The surface this nanobody covers on its target, a protein adenylyltransferase, spans an acidic loop, neighbouring strands that mix charged and nonpolar side chains, and helices bearing aromatic residues.

Target sequence: MVENSPVAPSRDTIQFMAILRQNLPEISRKYKVSYLGIFGSYVRGEQGPESDLDILVEFEEAPGFFEYIQLEDYLSEILGVKVDLVMKSALKPAIGKHILEEVVAV

Starting nanobody: EVQLVESGGGVVQPGGSLRLSCAASGFTNTTGPMYWYRQAAGIERELIATIGKYGQTMYVDSVKGRFTISRDNSENTMYLQMNSLRAEDTGLYYCARWSRRGGLTLYWGQGTLVTVSS

This is the structural model for those sequences.
Amino acid sequence: MVENSPVAPSRDTIQFMAILRQNLPEISRKYKVSYLGIFGSYVRGEQGPESDLDILVEFEEAPGFFEYIQLEDYLSEILGVKVDLVMKSALKPAIGKHILEEVVAV
Amino acid sequence: EVQLVESGGGVVQPGGSLRLSCAASGFTNTTGPMYWYRQAAGIERELIATIGKYGQTMYVDSVKGRFTISRDNSENTMYLQMNSLRAEDTGLYYCARWSRRGGLTLYWGQGTLVTVSS
Repeated sequence: MVENSPVAPSRDTIQFMAILRQNLPEISRKYKVSYLGIFGSYVRGEQGPESDLDILVEFEEAPGFFEYIQLEDYLSEILGVKVDLVMKSALKPAIGKHILEEVVAV
Repeated sequence: EVQLVESGGGVVQPGGSLRLSCAASGFTNTTGPMYWYRQAAGIERELIATIGKYGQTMYVDSVKGRFTISRDNSENTMYLQMNSLRAEDTGLYYCARWSRRGGLTLYWGQGTLVTVSS
């Protein structure tokens, strides 16, 4: 029988994507999110036990401070890992370009 | 053992400036998000500023434009530059950071006291 073997992205990454897709309609509606993607060490298969999960976000309208923090906390809770939520607009252009080359859209 | 140590607090006149520091040690993940909280007497601790791994920042409206959070990942240190200080900024200022040691736990420093008085 064929085992469930991890691919370049880990089983954790596959599970994170599944959870995010399941919750995306509510996230989009409640927080006015227009885009979510995973990037960083989990996508490159370089994560360690204490690695944060990097999530790229774009909004239809810029969130208030508390709404942004609430979304970050909510994502950390449902995923069981500390999320580092990153707005594309908060990144320097060169860094943003590299992130977009590796990001995996939800 | 993780440790967070705040410093730089003091007594300052209204309109003055202070720069707080937060030195972190013992964390195995040194790049995660970091936070500044403050607590006035008789009030719950409030989150006022955050900084993420890539330098992304957010502030509550009451400090936006007056406070600037920054970090130096190579020295595992976070800073809060506080300008145009007001009496309502008086309080105990804490830095905080998440760690996955023993579950996902938010760790706090001991705080540094800022007093704004004429």

Numbering is sequential along each chain, not by an antibody scheme. Every structure here is computed, and every outcome comes from comparing predicted interfaces rather than from measurement. Each mutant is made from, and judged against, the best design so far, called the incumbent. All changes are in the binder.

## Mutant 1

Problem: Are T28→Y and P33→H in CDR1, with R100→I in CDR3, neutral as far as predicted binding goes?

Solution: No, together they are predicted to be detrimental. Neither this mutant nor the starting design can be placed reliably on the target, so the comparison is tentative and contacts cannot explain it. The starting design remains the incumbent.

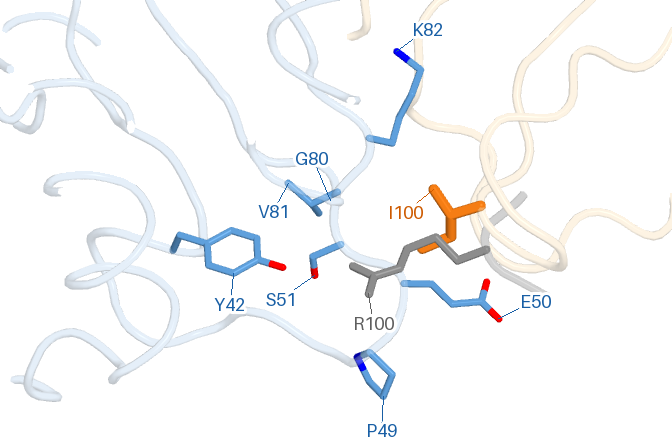
R100→I, with the old side chain in gray, the new one in orange, and target residues including E50, S51 and K82 in blue. Dashes in these pictures mark polar contacts in a single prediction; only those that persist from model to model count as bonds in the text.

## Mutant 2

Problem: Does K53→R in CDR2 represent an improvement in predicted binding?

Solution: No, modelled binding is neither better nor worse. Arginine keeps lysine's positive charge, and the binder's placement stays uncertain. The incumbent keeps K53.

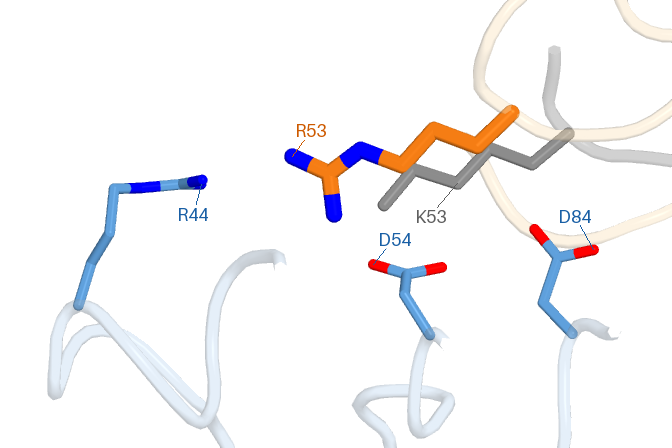
K53→R with target R44, D54 and D84.

## Mutant 3

Problem: Do G32→M in CDR1, plus R101→E and L104→I in CDR3, make the modelled association less stable?

Solution: No, predicted stability is about the same. Adding bulk, reversing a charge and shifting a side-chain branch still yield no trustworthy pose, and the changes are dropped.

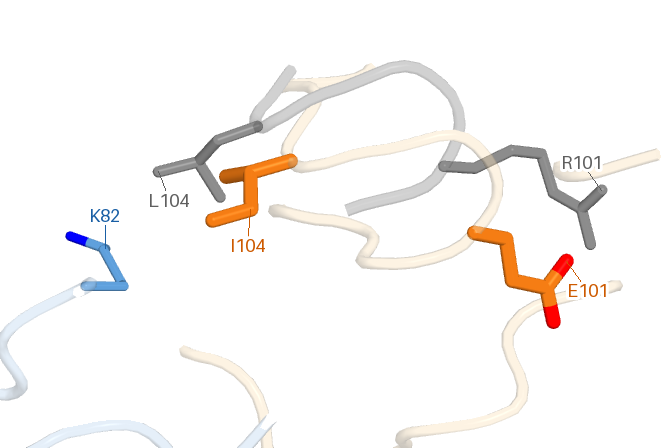
L104→I and R101→E with target K82, the old binder laid onto the new pose.

## Mutant 4

Problem: Does Y35→H in CDR1 improve or worsen predicted binding?

Solution: Neither; it looks neutral in the prediction. The smaller ring leaves the binder's position unresolved, so there are no contacts to compare. The incumbent stands.

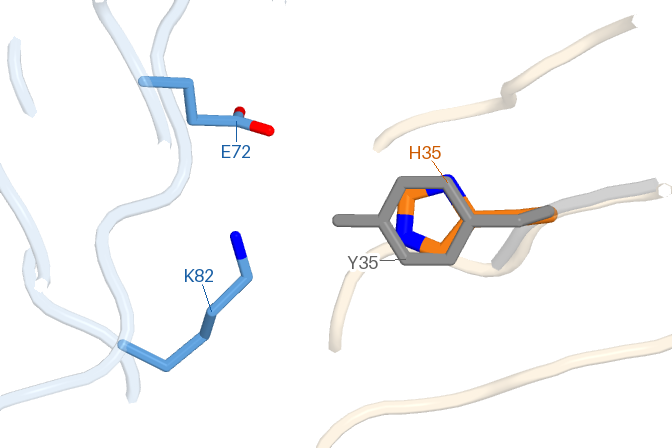
Y35→H with target E72 and K82.

## Mutant 5

Problem: How does G32→S in CDR1 change predicted binding?

Solution: It boosts predicted binding. The binder now takes a well-defined pose, with its S32 hydrogen-bonded to target D52 in the acidic loop. Serine offers the carboxylate a hydroxyl that glycine lacks, and may also make CDR1 less flexible. This mutant becomes the incumbent.

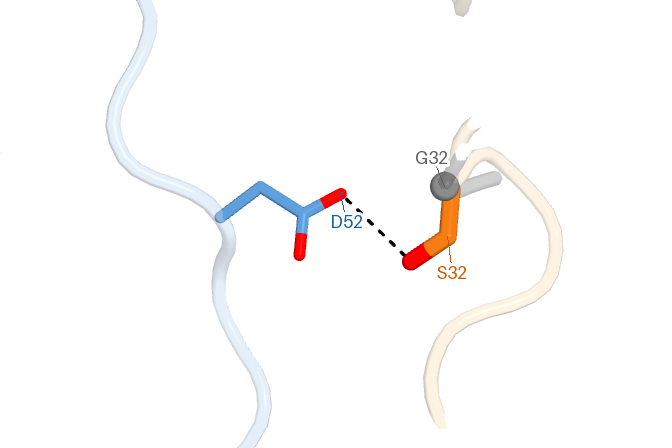
G32→S with target D52.

## Mutant 6

Problem: If we make Y54→P and M58→I in CDR2, and S99→N in CDR3, do we lose predicted affinity?

Solution: Yes, predicted affinity falls sharply. In the incumbent, Y54 rests against target F39, D54, V86, L91, I95 and I99, and hydrogen-bonds to that aspartate. Binder M58 lies against target F65 and Y68, while binder S99 hydrogen-bonds to target E50. The mutant has no dependable pose. Replacing a well-surrounded aromatic ring with proline is a plausible cause, but the changes are not separated. All are discarded.

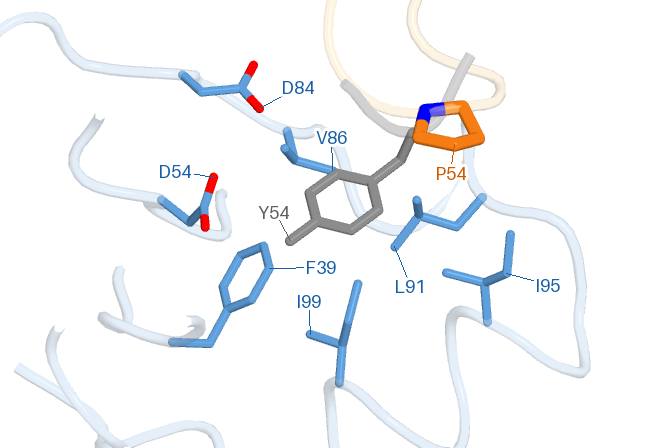
Y54→P laid onto the earlier design's pose, with target residues including F39, D54, V86 and L91.

## Mutant 7

Problem: Is T28→I in CDR1 a neutral change for predicted binding?

Solution: Yes, it is predicted to be neutral. Threonine only grazes target E50, whereas isoleucine sits against it; elsewhere, binder Y54 loses contact with target I99. Extra nonpolar surface beside a charged residue may offer little. The incumbent keeps T28.

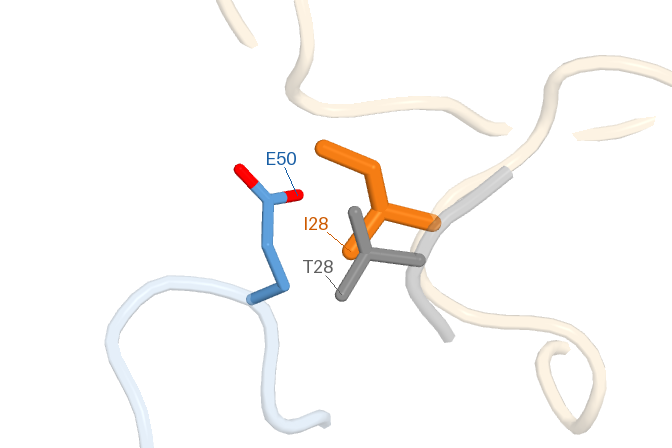
T28→I with target E50.

## Mutant 8

Problem: Do N29→S, T30→S and S32→G, all in CDR1, improve predicted binding?

Solution: No, the prediction is a regression. In the incumbent, N29 lies against target E50 and hydrogen-bonds to its backbone, S32 bonds to target D52, and T30 makes no consistent contact. The mutant's pose is uncertain, perhaps because two links to the acidic loop are disturbed together. The incumbent stays.

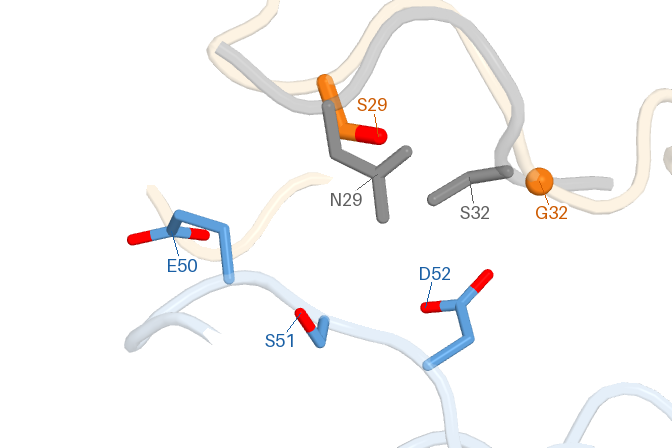
N29→S and S32→G with target E50, S51 and D52.

## Mutant 9

Problem: Does R101→T in CDR3 make the modelled association less stable?

Solution: No, predicted stability is about the same. Both residues merely brush target E50, suggesting that arginine's charge contributes little here despite the nearby acid. The incumbent is unchanged.

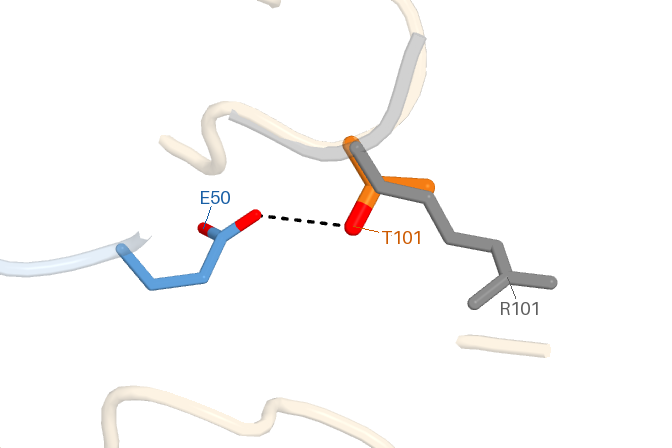
R101→T with target E50.

## Mutant 10

Problem: Can you tell whether N29→S alone improves or worsens predicted binding?

Solution: It worsens predicted binding. Binder N29 contacts target E50 and hydrogen-bonds to its backbone; with serine, the binder can no longer be placed reliably. Serine is polar too, but is probably too short to stand in for the amide. N29 stays.

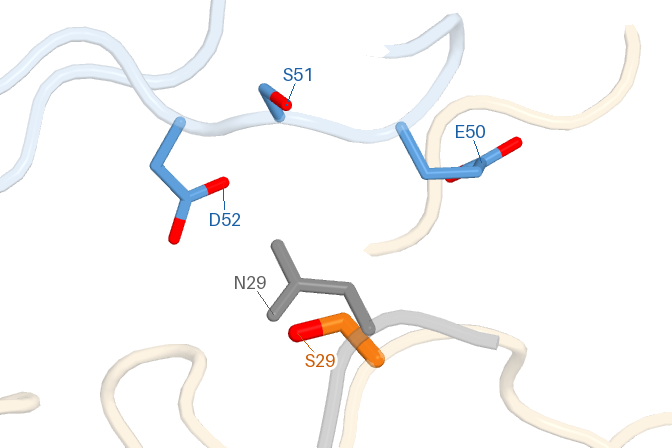
N29→S with target E50, S51 and D52.

## Mutant 11

Problem: How do T31→S in CDR1, G52→N in CDR2 and R101→T in CDR3 change predicted binding?

Solution: They boost predicted binding greatly. Binder G52 scarcely reaches target D84, but N52 fits against this strand residue and hydrogen-bonds to it. Binder Q56 gives up its own bond to target D84, bonding instead to target Y68 and the backbone of target M87, against which it also rests. Binder S31 gains a faint contact with target D52, T101 still only grazes target E50, and Y54 loses target I99.

Asparagine may satisfy the aspartate and free the glutamine for other partners, although no mutant isolates its contribution. All three changes enter the new incumbent.

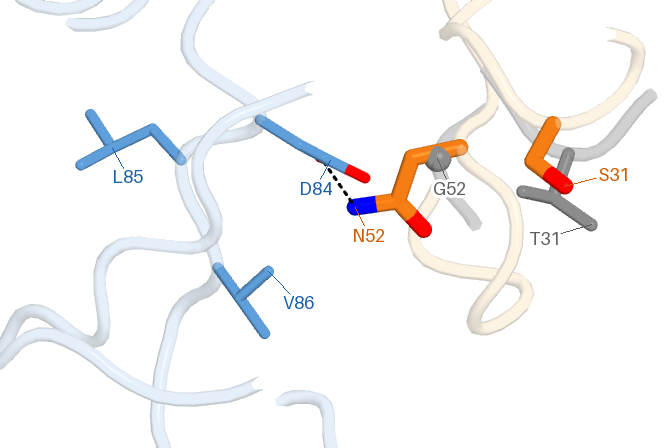
G52→N and T31→S with target D84, L85 and V86.

## Mutant 12

Problem: If we make N29→S in CDR1, with N52→G and M58→L in CDR2, do we lose predicted affinity?

Solution: Yes, predicted affinity falls steeply. Binder N29 now bonds to both target D52 and the target E50 backbone, and serine keeps neither link. Glycine forfeits the bond to target D84. Binder Q56 returns to that aspartate, abandoning its bonds to target Y68 and the backbone of target L85 and M87, which fits the role proposed for N52. Leucine, like methionine, meets target F65 and Y68. A new bond from binder Y35 to target E72 evidently cannot compensate, and the incumbent holds.

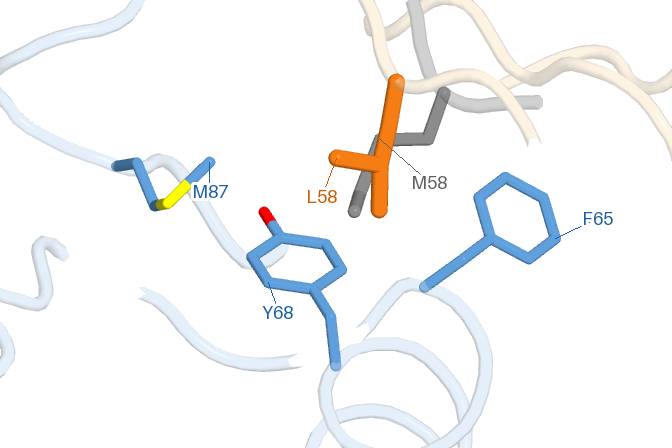
M58→L with target F65, Y68 and M87.

## Mutant 13

Problem: Does N29→S alone make this incumbent's modelled association less stable?

Solution: Yes, the predicted association becomes far less stable. Serine only skims target E50, losing asparagine's hydrogen bonds to that residue's backbone and to target D52. Binder Q56 also loses its bond to the target L85 backbone. This change suffices for a large loss, so mutant 12 says little about the cost of its other changes. N29 is retained.

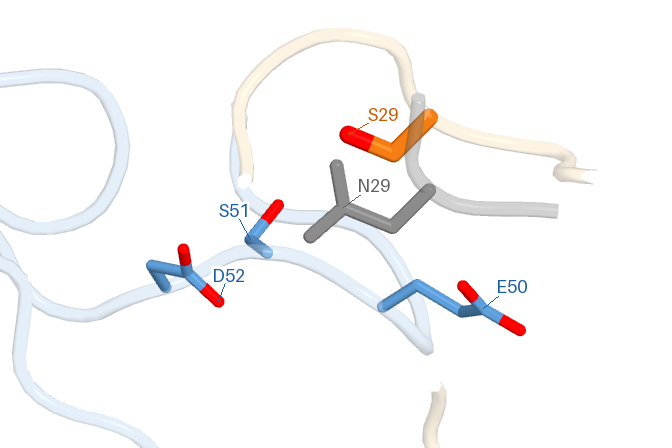
N29→S with target E50, S51 and D52.

## Mutant 14

Problem: Does M58→I in CDR2 represent an improvement in predicted binding?

Solution: No, it is a predicted regression. Both side chains lie against target F65 and Y68, although binder Q56 no longer rests on target M87. The contacts explain this only partly; flexible methionine may fit the helix's aromatic rings better than branched isoleucine. M58 stays.

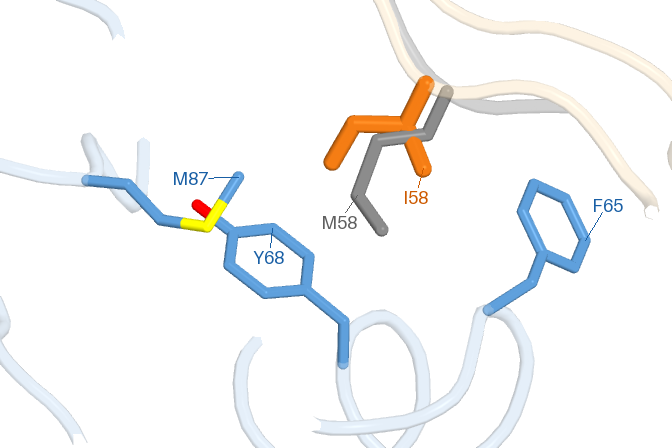
M58→I with target F65, Y68 and M87.

## Mutant 15

Problem: Does R100→N in CDR3 make the modelled association less stable?

Solution: No, the predicted association becomes more stable. Both residues lie against target E50 and bond to it through their own backbone, but asparagine adds hydrogen bonds to the backbone of target E50, S51 and K82. Binder S99 and the T101 backbone also gain bonds to target E50, and binder Y35 gains one to target E72. A compact amide seems to suit this spot better than a long cation. This mutant becomes the incumbent.

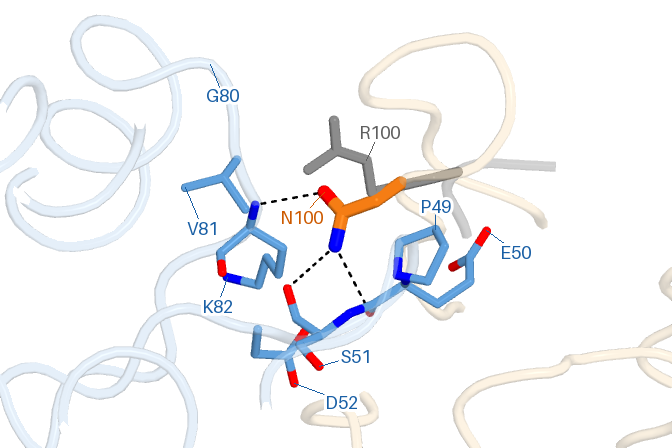
R100→N with target residues including E50, S51 and K82.

## Mutant 16

Problem: Do S32→Y and Y35→H in CDR1, with T101→G in CDR3, improve or worsen predicted binding?

Solution: They worsen it greatly in the prediction. Each removes hydrogen bonds: from binder S32 to target D52, from Y35 to target E72 and K82, and from T101 to target E50. The replacements make glancing contacts at most. Binder N29 also loses its hold on the acidic loop, possibly because bulky tyrosine displaces CDR1, though no single change can be blamed. The incumbent stands.

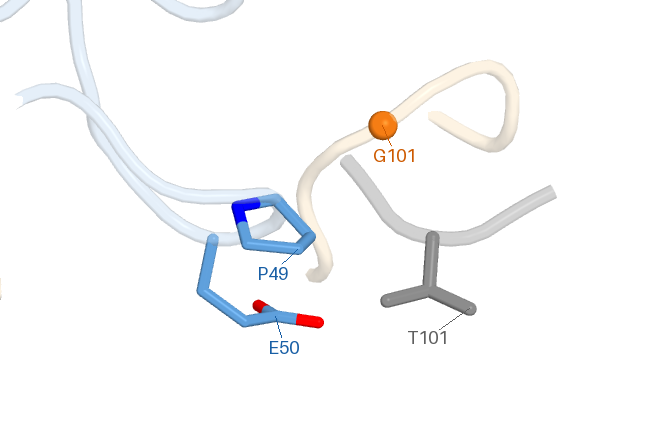
T101→G with target P49 and E50.

## Mutant 17

Problem: Briefly, how do N52→G and Q56→E in CDR2, with T101→R in CDR3, change predicted binding?

Solution: They erode predicted binding severely. Glycine loses the bond to target D84. Glutamate touches target V86 and A90 but lacks glutamine's bonds to target Y68, L85 and M87, and its negative charge sits near target D84, probably causing repulsion. Arginine rests on target E50 without threonine's hydrogen bonds. Binder T28 gains a bond to the acidic loop, while N29 and S99 each lose one. The costs cannot be apportioned, and none of the changes is kept.

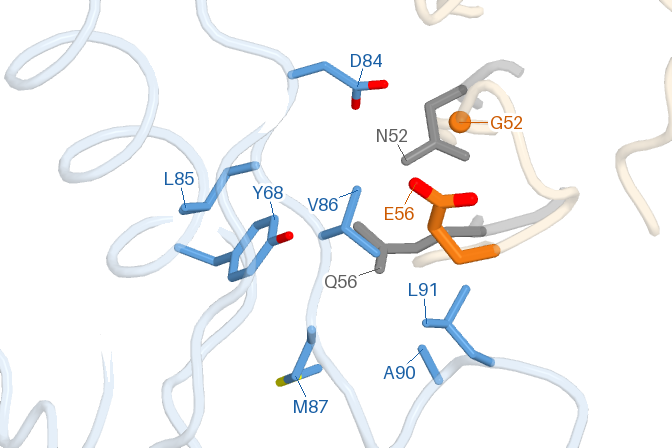
Q56→E and N52→G with target residues including Y68, D84, V86 and A90.

## Mutant 18

Problem: If we make N29→S in CDR1, with N52→G and Q56→E in CDR2, do we lose predicted affinity?

Solution: Yes, predicted affinity falls a long way. The incumbent's N29 bonds to the target's acidic loop, N52 to target D84, and Q56 to target Y68 and the strand backbone. Without these amides no reliable pose emerges, plausibly because loop and strand attachments weaken at once. The incumbent remains.

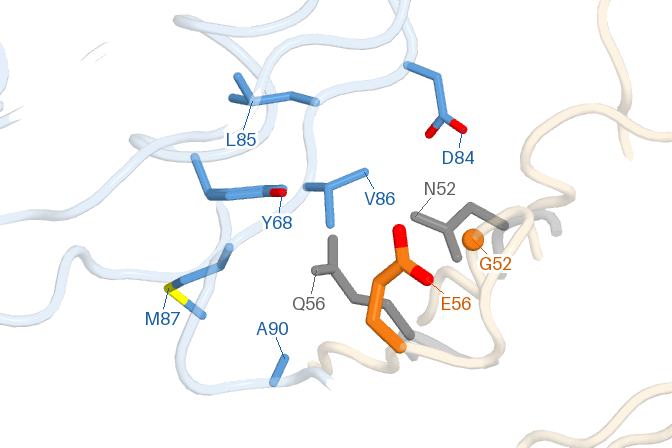
Q56→E and N52→G with target residues including Y68, D84, L85 and M87.

## What the predictions favor

The best design overall is mutant 15, carrying T31→S, G32→S, G52→N, R100→N and R101→T. Its interface is modelled with confidence, and it is predicted to bind far better than the start.

Final nanobody: EVQLVESGGGVVQPGGSLRLSCAASGFTNTSSPMYWYRQAAGIERELIATINKYGQTMYVDSVKGRFTISRDNSENTMYLQMNSLRAEDTGLYYCARWSNTGGLTLYWGQGTLVTVSS

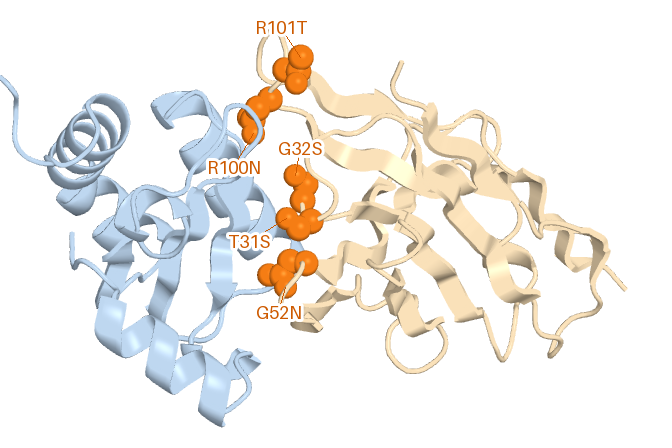
The whole final complex, with the target in pale blue, the binder in pale orange, and side chains that differ from the start as orange spheres.

At the target's acidic loop, E50 to D52, the predictions favor compact, uncharged hydrogen-bonding residues. Binder N29, S32 and N100 each have support from a single change, and S99 and T101 add modelled bonds. Along the target strand from D84 to M87, they favor the amides of binder N52 and Q56, though that evidence comes from combined changes.

Larger side chains complete the modelled interface. Binder Y54 sets its aromatic ring among target F39, V86 and L91, beside a salt bridge from binder K53 to target D54. Binder Y35 bonds to target E72 and K82. Nonpolar M58, with framework L47 and V60, covers the target helix around F65.

The predictions argue against shortening binder N29 to serine or putting isoleucine at 58 and, less directly, against bulk at 32, glycine at 52, proline at 54 or an acid at 56. Nor does this acidic surface simply reward positive charge: arginine offers no predicted advantage at binder position 100 or 101. The preference is for short polar side chains placed to hydrogen-bond with the target's carboxylates and backbone.